Interviewer: What is the target?

Designer: An N-deoxyribosyltransferase from an unclassified Caudoviricetes virus, possibly just one domain of the protein.

Interviewer: The target's sequence is: MKIYISGKIAGDPDYKGKFARAAAQLERLGATVINPATAPEGLAKLDYMRICFAEMEAVDYVVFLPDWAESAGAKLERAWCDYVGVPTADWDAFRVDMLLRKSHGCTFRELLALEHPNAVDETCIGGCFGCPNTYGYEPKNKPCPHEHVHQREVKEVLCAACWDRIVPGSEALHNE

The starting design, a 63-residue minibinder, is: QEESFIEVLMEDFSPDFIIAILYMIYSRLRNRAKRSKNSSRADRILRRFLKDLESVVEYLARQ

The two are predicted to dock like this:
């Protein structure tokens, strides 16, 4: 799961600490985090925006710190995500949702919907892009039991059933 | 409190910055539509953007 953090930078004397603590918490949830507070100083404002827009297109979520509405840049980033369909979440709600969903048994499809919402796509065979091993949910050295199936209608049913399997030990993630 | 992207852009940023962002956005949306094989969503977003440009052009003309 890839996450970009958005929030107030200008006018916050501890913005680097704030973003670093948020990044660390998301990394403990298993996310790869893009932290904009680590960007080099001295770039033009437009160059920061070019970089940030490219980064936001590459992530599964943009997570907004509680102070985001105090920042013109963060407000623009949120409005942009809504305009183009990049998934967004509020900081507190996101952490609660991740903990709750990981504490109950879930299917691979439900885990994918949580961690990579744009990868749930009904135009894909099985209703999801790729396979569970594409996202590290299963080892890549496990051969696909459906690799010899070439009929689209049959493969759709088998791949959908593959995604609808219960994630092994999904309740164990809660106990760590 | 969801302001539209165009509303945020017009209210919070200077005319020169708005123009620069519009060029960047158009380039990104066009390239996304080209990369996305037969994606109606990417085409819909690009069409919405082109329609919204009329409001931004009118705003900039008054500056």
């Amino acid at each position: 799961m890839k996450i970009y953090i958005s929030g107030k930078i200008a006018g916050d004397p501890d913005y680097k600490g704030k973003f670093a603590r948020a990044a660390a918490q998301l990394e403990r949830l298993g996310a790869t985090v893009i932290n904009p507070a680590t960007a080099p100083e001295g770039l033009a404002k437009l160059d920061y925006m070019r970089i940030c827009f490219a980064e936001m297109e590459a992530v599964d979520y943009v997570v907004f710190l509680p102070d985001w509405a105090e920042s013109a840049g963060a407000k623009l980033e949120r409005a942009w995500c809504d305009y183009v369909g990049v998934p967004t979440a509020d900081w507190d709600a996101f952490r609660v949702d991740m903990l709750l969903r990981k504490s109950h048994g879930c299917t691979f499809r439900e885990l994918l919907a949580l961690e990579h919402p744009n990868a749930v796509d009904e135009t894909c065979i099985g209703g999801c892009f790729g396979c569970p091993n594409t996202y590290g949910y299963e080892p890549k050295n496990k051969p696909c039991p459906h690799e010899h199936v070439h009929q689209r209608e049959v493969k759709e049913v088998l791949c959908a059933a593959c995604w609808d399997r219960i994630v092994p030990g999904s309740e164990a993630l809660h106990n760590e | 409190q969801e302001e539209s992207f165009i509303e945020v852009l017009m209210e919070d940023f200077s005319p020169d910055f708005i123009i620069a962002i519009l060029y960047m956005i158009y380039s990104r949306l066009r390239n996304r539509a080209k990369r996305s094989k037969n994606s109606s969503r990417a085409d819909r977003i690009l069409r919405r953007f082109l329609k919204d440009l009329e409001s931004v052009v009118e705003y900039l003309a008054r500056q």

Where is the site?

Designer: On a mostly helical surface, spanning the target's Lys45 to Glu57 and Ala72 to Gly85. All structures and binding changes here are computed, not measured in a lab.

Interviewer: Round one is I25L, in the binder's second helix. The starting design has no reliable pose, so Ile25 has no known partners. How does the change compare?

Designer: It probably outperforms the start and becomes the running best. Leu25 lies against the target's Phe53 and Trp80. Leucine branches farther from the backbone than isoleucine, which may suit both the helix and these rings.

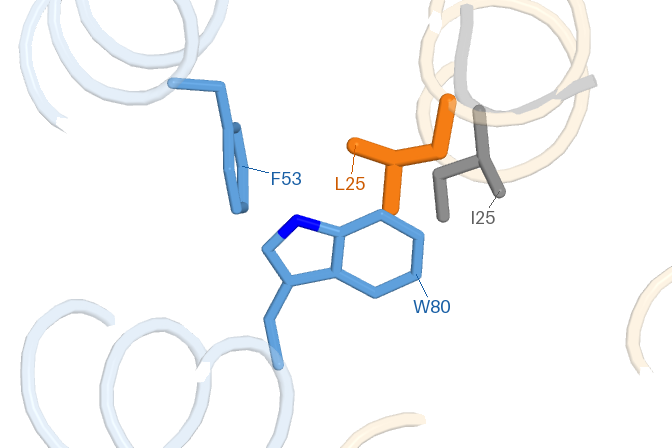
I25L beside the target's Phe53 and Trp80, with the old side chain gray, the new one orange and target residues blue. Only one of the repeated predictions is pictured each time, with dashes for its possible hydrogen bonds; the discussion ignores those that don't recur across predictions.

Interviewer: Next is E11Q, in the first helix, where Glu11 has no consistent contact with the target. Is it tolerated without loss of affinity?

Designer: Yes, and predicted affinity even improves greatly, so it is carried forward. Gln11 makes no consistent contact either. Removing a negative charge might help indirectly, but the contacts don't explain the gain.

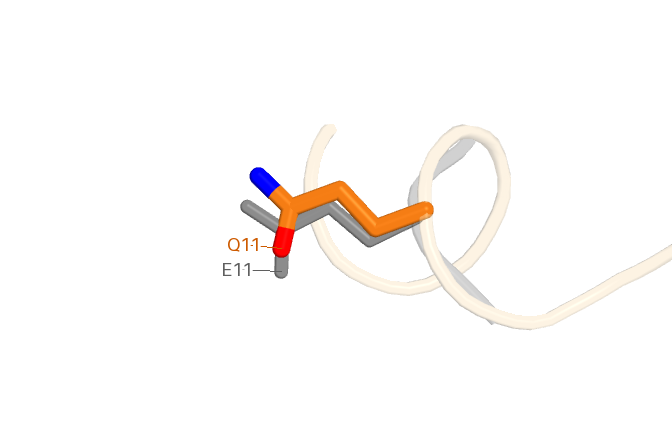
E11Q, with no target residue close enough to draw.

Interviewer: R32I changes a second-helix arginine that also lacks a regular partner. Is binding lost?

Designer: Yes, predicted binding declines sharply. Ile32 meets the target's Glu57. A greasy side chain is probably a poor neighbor for that carboxylate, whereas arginine offers an opposite charge.

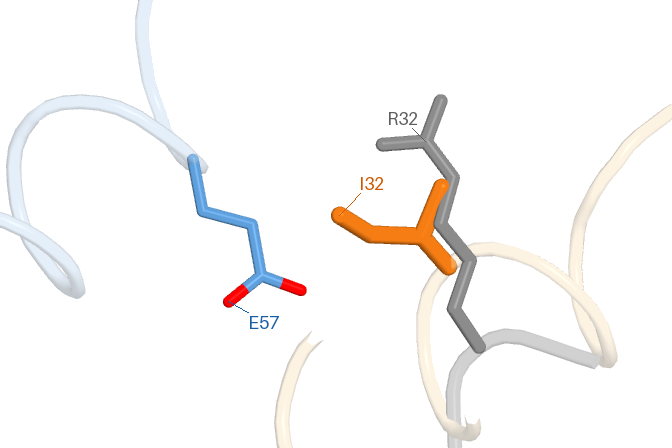
R32I beside the target's Glu57.

Interviewer: R28K, F49Y and D52E come together. The binder's Arg28 touches the target's Phe53 and Ala54 and forms a salt bridge with Glu57. In the third helix, Phe49 touches Trp80 and Tyr83, with a backbone hydrogen bond to Tyr83, and Asp52 hydrogen-bonds to that tyrosine too. How does this compare with the running best?

Designer: It probably underperforms by a wide margin. Lys28 keeps the salt bridge but trades Phe53 and Ala54 for Trp80 and Val84. Tyr49 still touches Tyr83 but loses Trp80 and the backbone bond, while Glu52 keeps its hydrogen bond. The binder's Leu25 also leaves Phe53. These conservative changes seem to shift the fit, though none can be blamed alone.

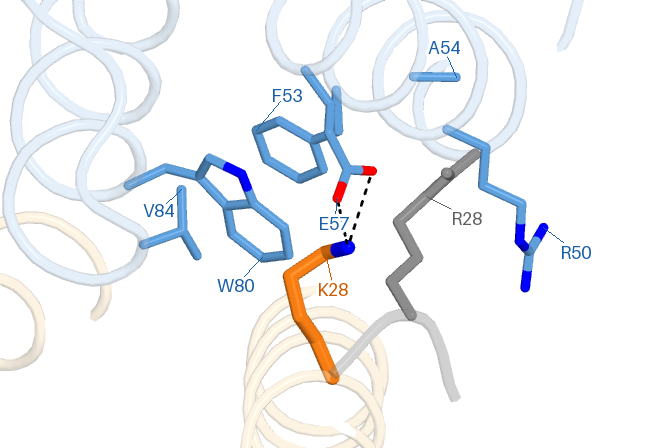
R28K among the target's Phe53, Ala54, Glu57, Trp80 and Val84.

Interviewer: In the first helix, Phe5 rests against the target's Leu76, Ala79, Trp80 and Tyr83. Is F5L tolerated?

Designer: No, predicted affinity falls. Leu5 keeps those partners except Leu76. Some contacts form elsewhere, but the binder's Val8, Phe13 and Phe49 lose the target's Ala79, Lys45 and Trp80, respectively. The cost may lie in this wider rearrangement.

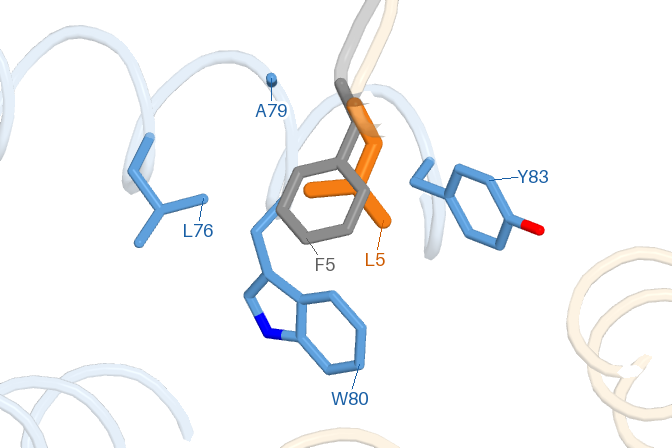
F5L near the target's Leu76, Ala79, Trp80 and Tyr83, with the old binder laid onto the new pose.

Interviewer: Glu2 sits in a loop at the binder's tip, with no steady partner. Is binding lost with E2N?

Designer: No, it's predicted to be preserved, and the running best stays. Asn2 finds no partner either, so this position probably contributes little.

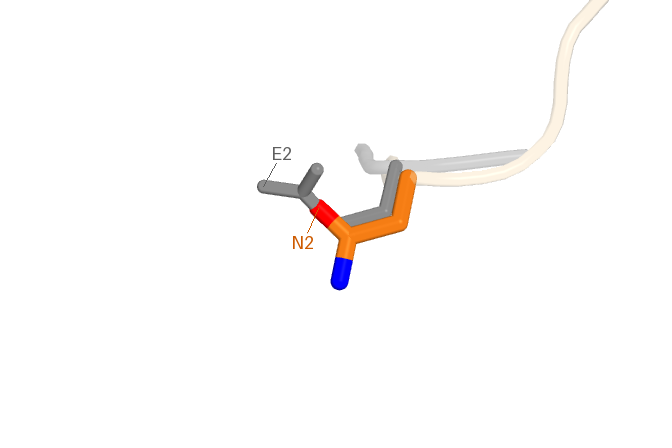
E2N, with no target residue near enough to show.

Interviewer: How does D52M fare, replacing the aspartate that hydrogen-bonds to the target's Tyr83?

Designer: It probably underperforms the running best. Met52 only grazes Tyr83, and the binder's Phe5 and Arg48 lose that ring, while Ile45 loses the target's Val84. The hydrogen bond may help hold this end of the interface in place.

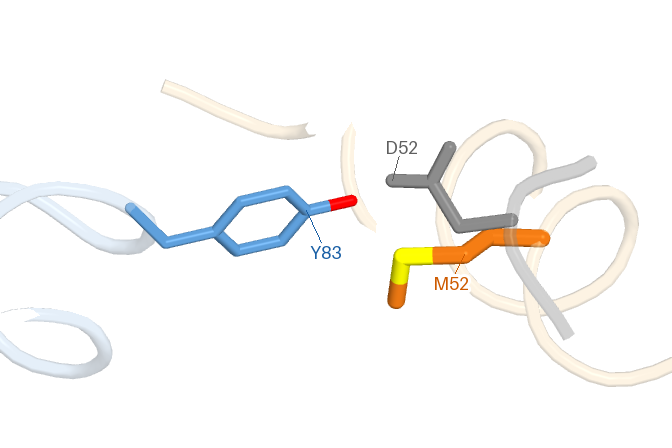
D52M beside the target's Tyr83.

Interviewer: Arg48, in the third helix, also leans on the target's Tyr83. Is R48L tolerated?

Designer: Yes, with predicted affinity about unchanged, so it isn't adopted. Leu48 touches the same tyrosine and adds a backbone hydrogen bond to it. Arginine's hydrocarbon stem probably matters more here than its charge.

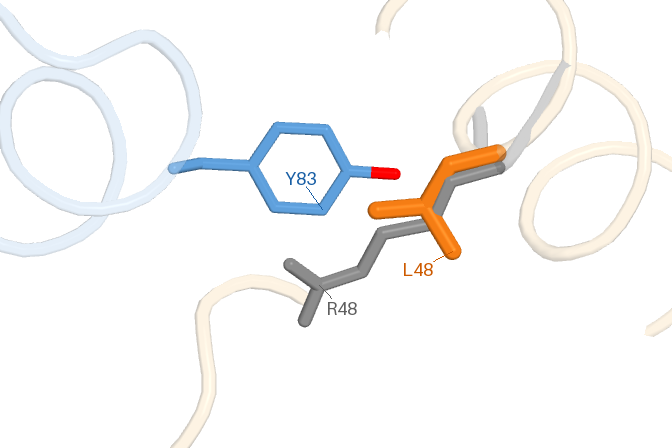
R48L beside the target's Tyr83.

Interviewer: Now D12H, F13V and F17R. Asp12, in the first helix, touches the target's Ala72 and forms a salt bridge with Lys75. Phe13, in the following loop, touches Lys45, Ala72 and Leu76. Phe17, in the second helix, touches Lys45, Leu46 and Met49. Is binding lost?

Designer: Yes, predicted binding drops steeply, and no dependable pose remains. Removing both rings and the acid, while placing a positive charge near the target's Lys45, could undo this patch. The individual effects can't be separated.

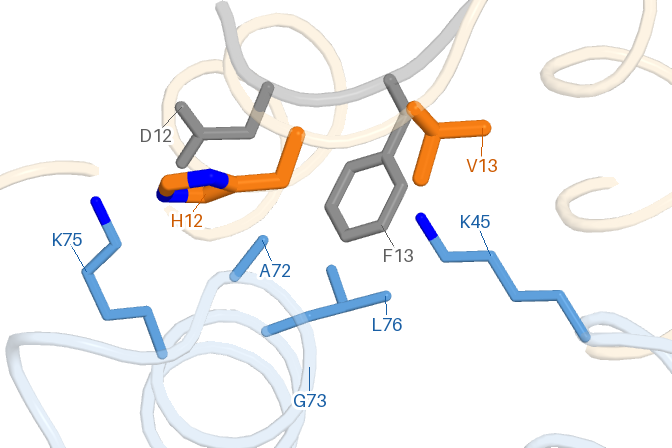
D12H and F13V near the target's Lys45, Ala72, Lys75 and Leu76, with the variant laid onto the earlier pose.

Interviewer: D12N, F17M and K37A alter that same Asp12 and Phe17, plus a loop lysine with no regular target contact. How does this set compare?

Designer: It probably outperforms the running best, and all three changes are carried forward. Asn12 keeps the target's Ala72 and now hydrogen-bonds to Lys75. Met17 keeps Lys45 and Met49 but not Leu46, and Ala37 has no partner. The binder's Phe13 trades Lys45 for Met49, Met24 also reaches Met49, and Ile21 reaches Leu76. Flexible methionine may let its neighbors settle, but the credit belongs to the set.

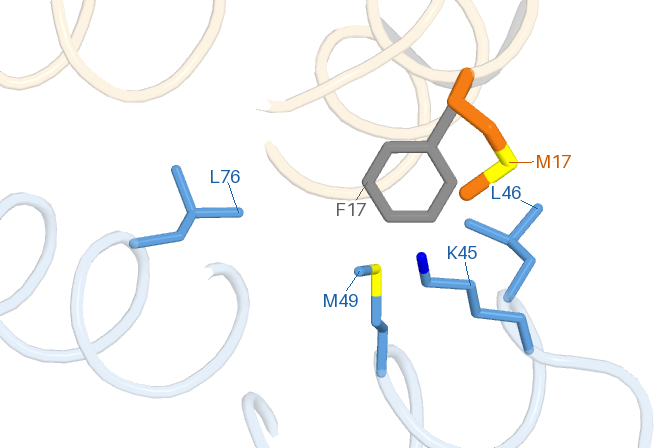
F17M near the target's Lys45, Leu46, Met49 and Leu76.

Interviewer: Then M17F, R32M and N38D. Met17 touches the target's Lys45 and Met49, Arg32 now brushes Glu57 and Val84, and Asn38 is in a loop without a partner. Are they tolerated?

Designer: No, much of the predicted affinity is lost. Phe17 regains Leu46, Met32 sits against Glu57, and Asp38 makes no steady contact. As with R32I, a nonpolar residue meets the target's acid, so position 32 is a suspect, though the other changes may contribute.

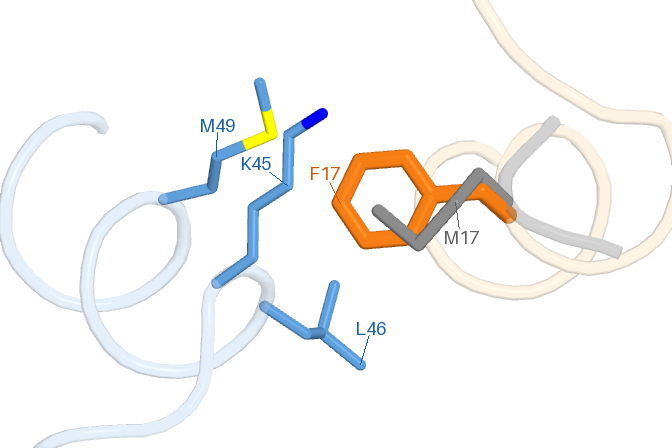
M17F beside the target's Lys45, Leu46 and Met49.

Interviewer: Consider F5W, I21L and L29A. Phe5 touches the target's Leu76, Ala79, Trp80 and Tyr83. In the second helix, Ile21 touches Met49 and Leu76, and Leu29 touches Trp80. Is binding lost?

Designer: Yes, predicted binding declines heavily. Trp5 and Leu21 both lose Leu76, although Ala29 still reaches Trp80. The binder's Phe13 and Met17 also leave Met49. Resizing and reshaping several hydrophobic residues at once probably spoils their joint fit.

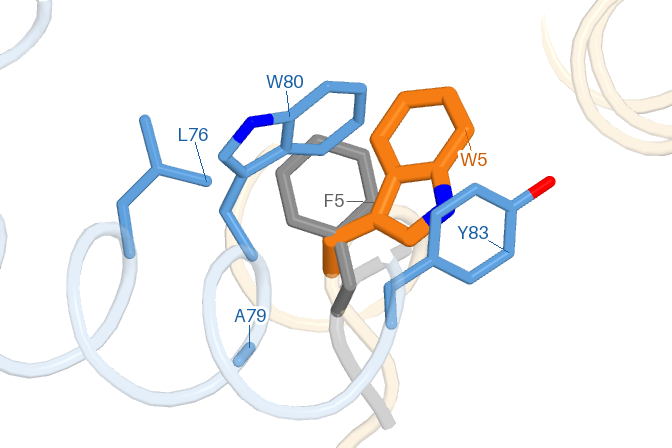
F5W near the target's Leu76, Ala79, Trp80 and Tyr83, with the old binder laid onto the new pose.

Interviewer: How about N12E, M24Y and R41V? Asn12 touches the target's Ala72 and hydrogen-bonds to Lys75. Met24, in the second helix, touches Met49, Arg50 and Phe53. Arg41, in the third, hydrogen-bonds to the backbone of Val84.

Designer: The set probably matches the running best, which stays. Glu12 keeps Ala72 and forms a salt bridge with Lys75. Tyr24 gives up Met49 and Phe53, but stays against Arg50 and hydrogen-bonds to its backbone. Val41 has no partner. The new polar interactions may offset the losses.

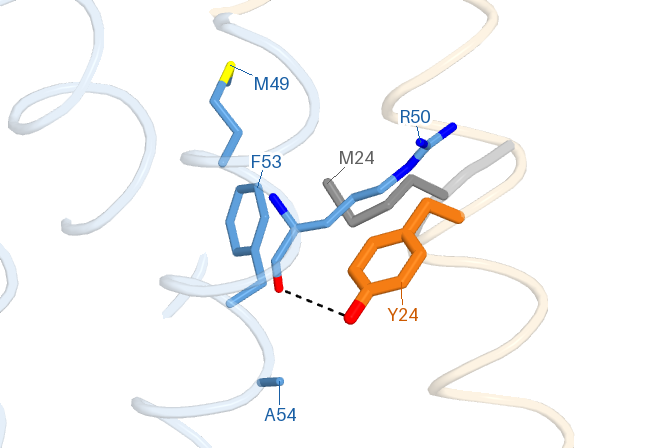
M24Y near the target's Met49, Arg50, Phe53 and Ala54.

Interviewer: D52L puts leucine in place of the aspartate bonded to the target's Tyr83. Is it tolerated?

Designer: No, predicted affinity falls a long way. Leu52 touches Tyr83, but its side chain can't hydrogen-bond, and the backbone bond from the binder's Phe49 disappears too. Together with D52M, this suggests that nonpolar contact can't replace a polar partner here.

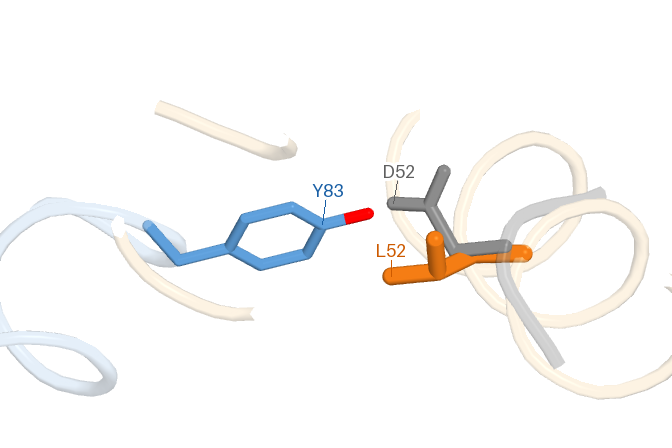
D52L beside the target's Tyr83.

Interviewer: F5L returns on the present running best, where Phe5 still touches the target's Leu76, Ala79, Trp80 and Tyr83. Is binding lost?

Designer: No, this time it's predicted to be preserved, though Phe5 stays. Leu5 again loses Leu76, but the other contacts hold. The changes adopted since round five may make the interface less dependent on this ring.

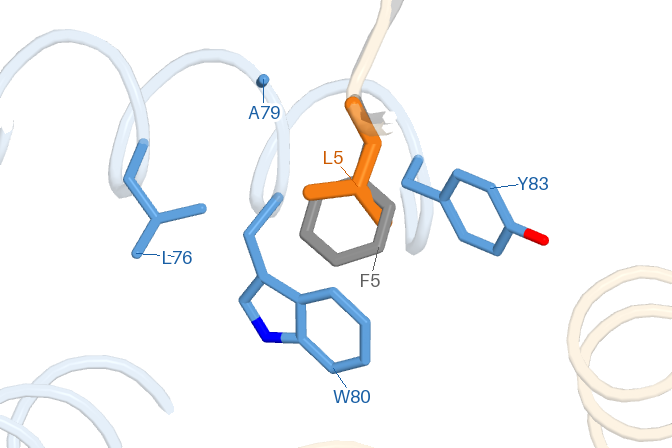
F5L beside the target's Leu76, Ala79, Trp80 and Tyr83.

Interviewer: How does M24L compare, given that Met24 lies against the target's Met49, Arg50 and Phe53?

Designer: It probably underperforms the running best. Leu24 keeps the same partners, while the binder's Leu9 loses the target's Leu76. A shorter, branched side chain may fit less comfortably, but the contacts explain little.

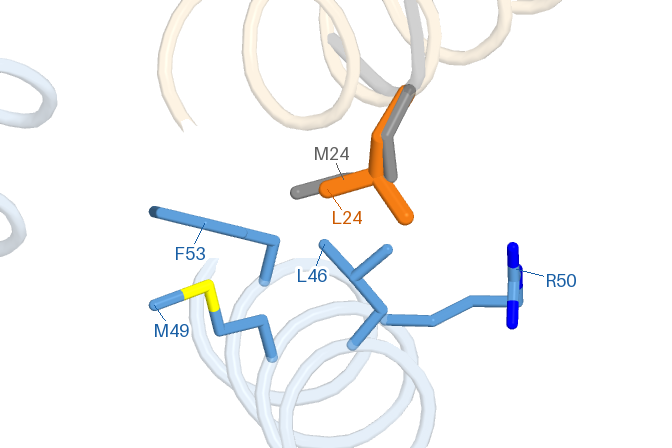
M24L near the target's Leu46, Met49, Arg50 and Phe53, with the old binder laid onto the new pose.

Interviewer: The loop residue Phe13 now touches the target's Met49, Ala72 and Leu76. Is F13L tolerated?

Designer: No, the predicted loss of affinity is large. Leu13 only skims Lys45, Met49 and Leu76. The binder's Asn12 loses its bond to Lys75, Met17 leaves Met49, and Ile21 leaves Leu76. The ring probably fills a space that leucine can't, and steadies its neighbors.

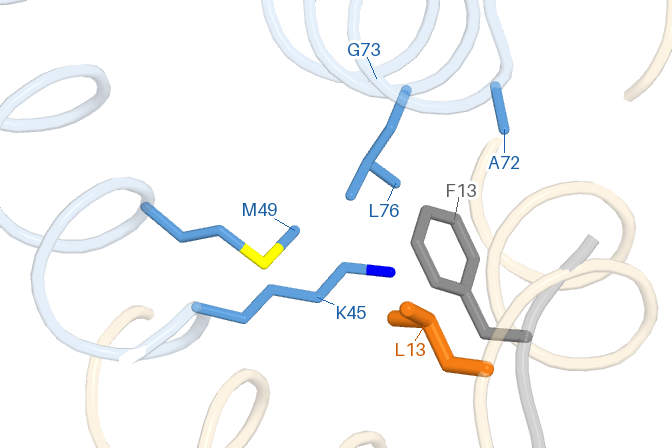
F13L among the target's Lys45, Met49, Ala72 and Leu76.

Interviewer: Take V8S, L25Y and R48K. Val8, in the first helix, touches the target's Lys75, Leu76 and Ala79. Leu25 touches Phe53 and Trp80, and Arg48 touches Tyr83. Is binding lost?

Designer: Yes, predicted binding falls drastically, leaving no trustworthy pose. Serine may be too small and polar for its spot, and tyrosine may crowd the target's rings, but neither is tested alone.

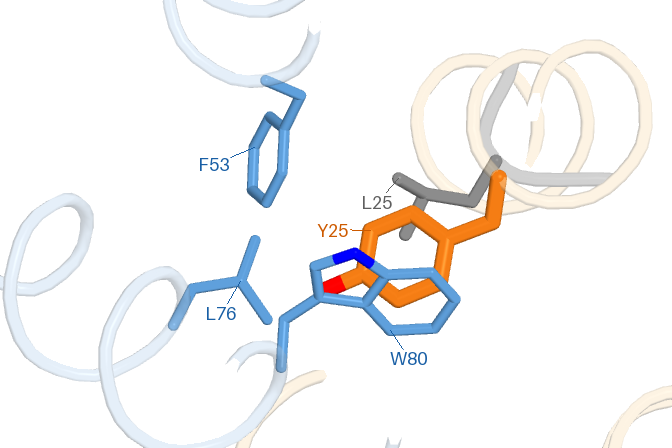
L25Y near the target's Phe53, Leu76 and Trp80, with the variant laid onto the earlier pose.

Interviewer: Which design is best overall?

Designer: The one from round ten, carrying I25L, E11Q, D12N, F17M and K37A. It is predicted to bind far better than the start, with a confidently modelled interface.

Its sequence is: QEESFIEVLMQNFSPDMIIAILYMLYSRLRNRAKRSANSSRADRILRRFLKDLESVVEYLARQ

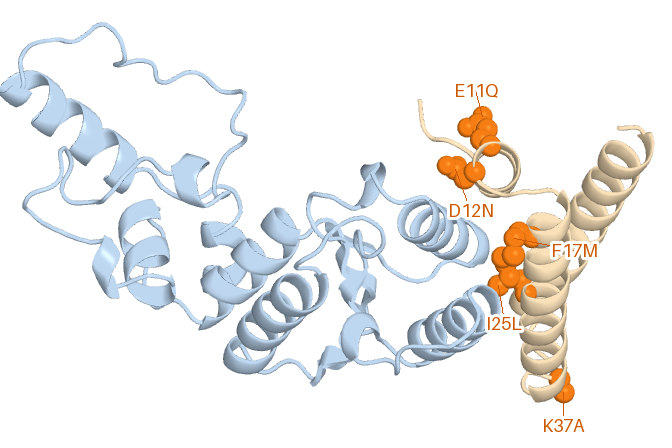
The final complex, with the target pale blue, the binder pale orange and side chains that differ from the start as orange spheres.

Interviewer: So what does this target want from a binder?

Designer: The predictions favor a closely fitted hydrophobic core over the target's Met49, Phe53, Leu76 and Trp80. The clearest preferences on the binder are phenylalanine at 13, leucine over isoleucine at 25, and methionine over leucine at 24. Val8, Met17, Ile21, Leu29 and Phe49 fill out that surface, and position 5 takes phenylalanine or, depending on context, leucine.

Around the core, they favor polar partners: Asp52 for the target's Tyr83, Arg28 and Arg35 for its Glu57, and an amide or acid at binder position 12 for its Lys75. Glutamine is preferred to glutamate at 11, for unclear reasons, while 2 and 48 look permissive. They argue against nonpolar residues at 32 or 52, shrinking Phe13, and reshaping several core side chains at once.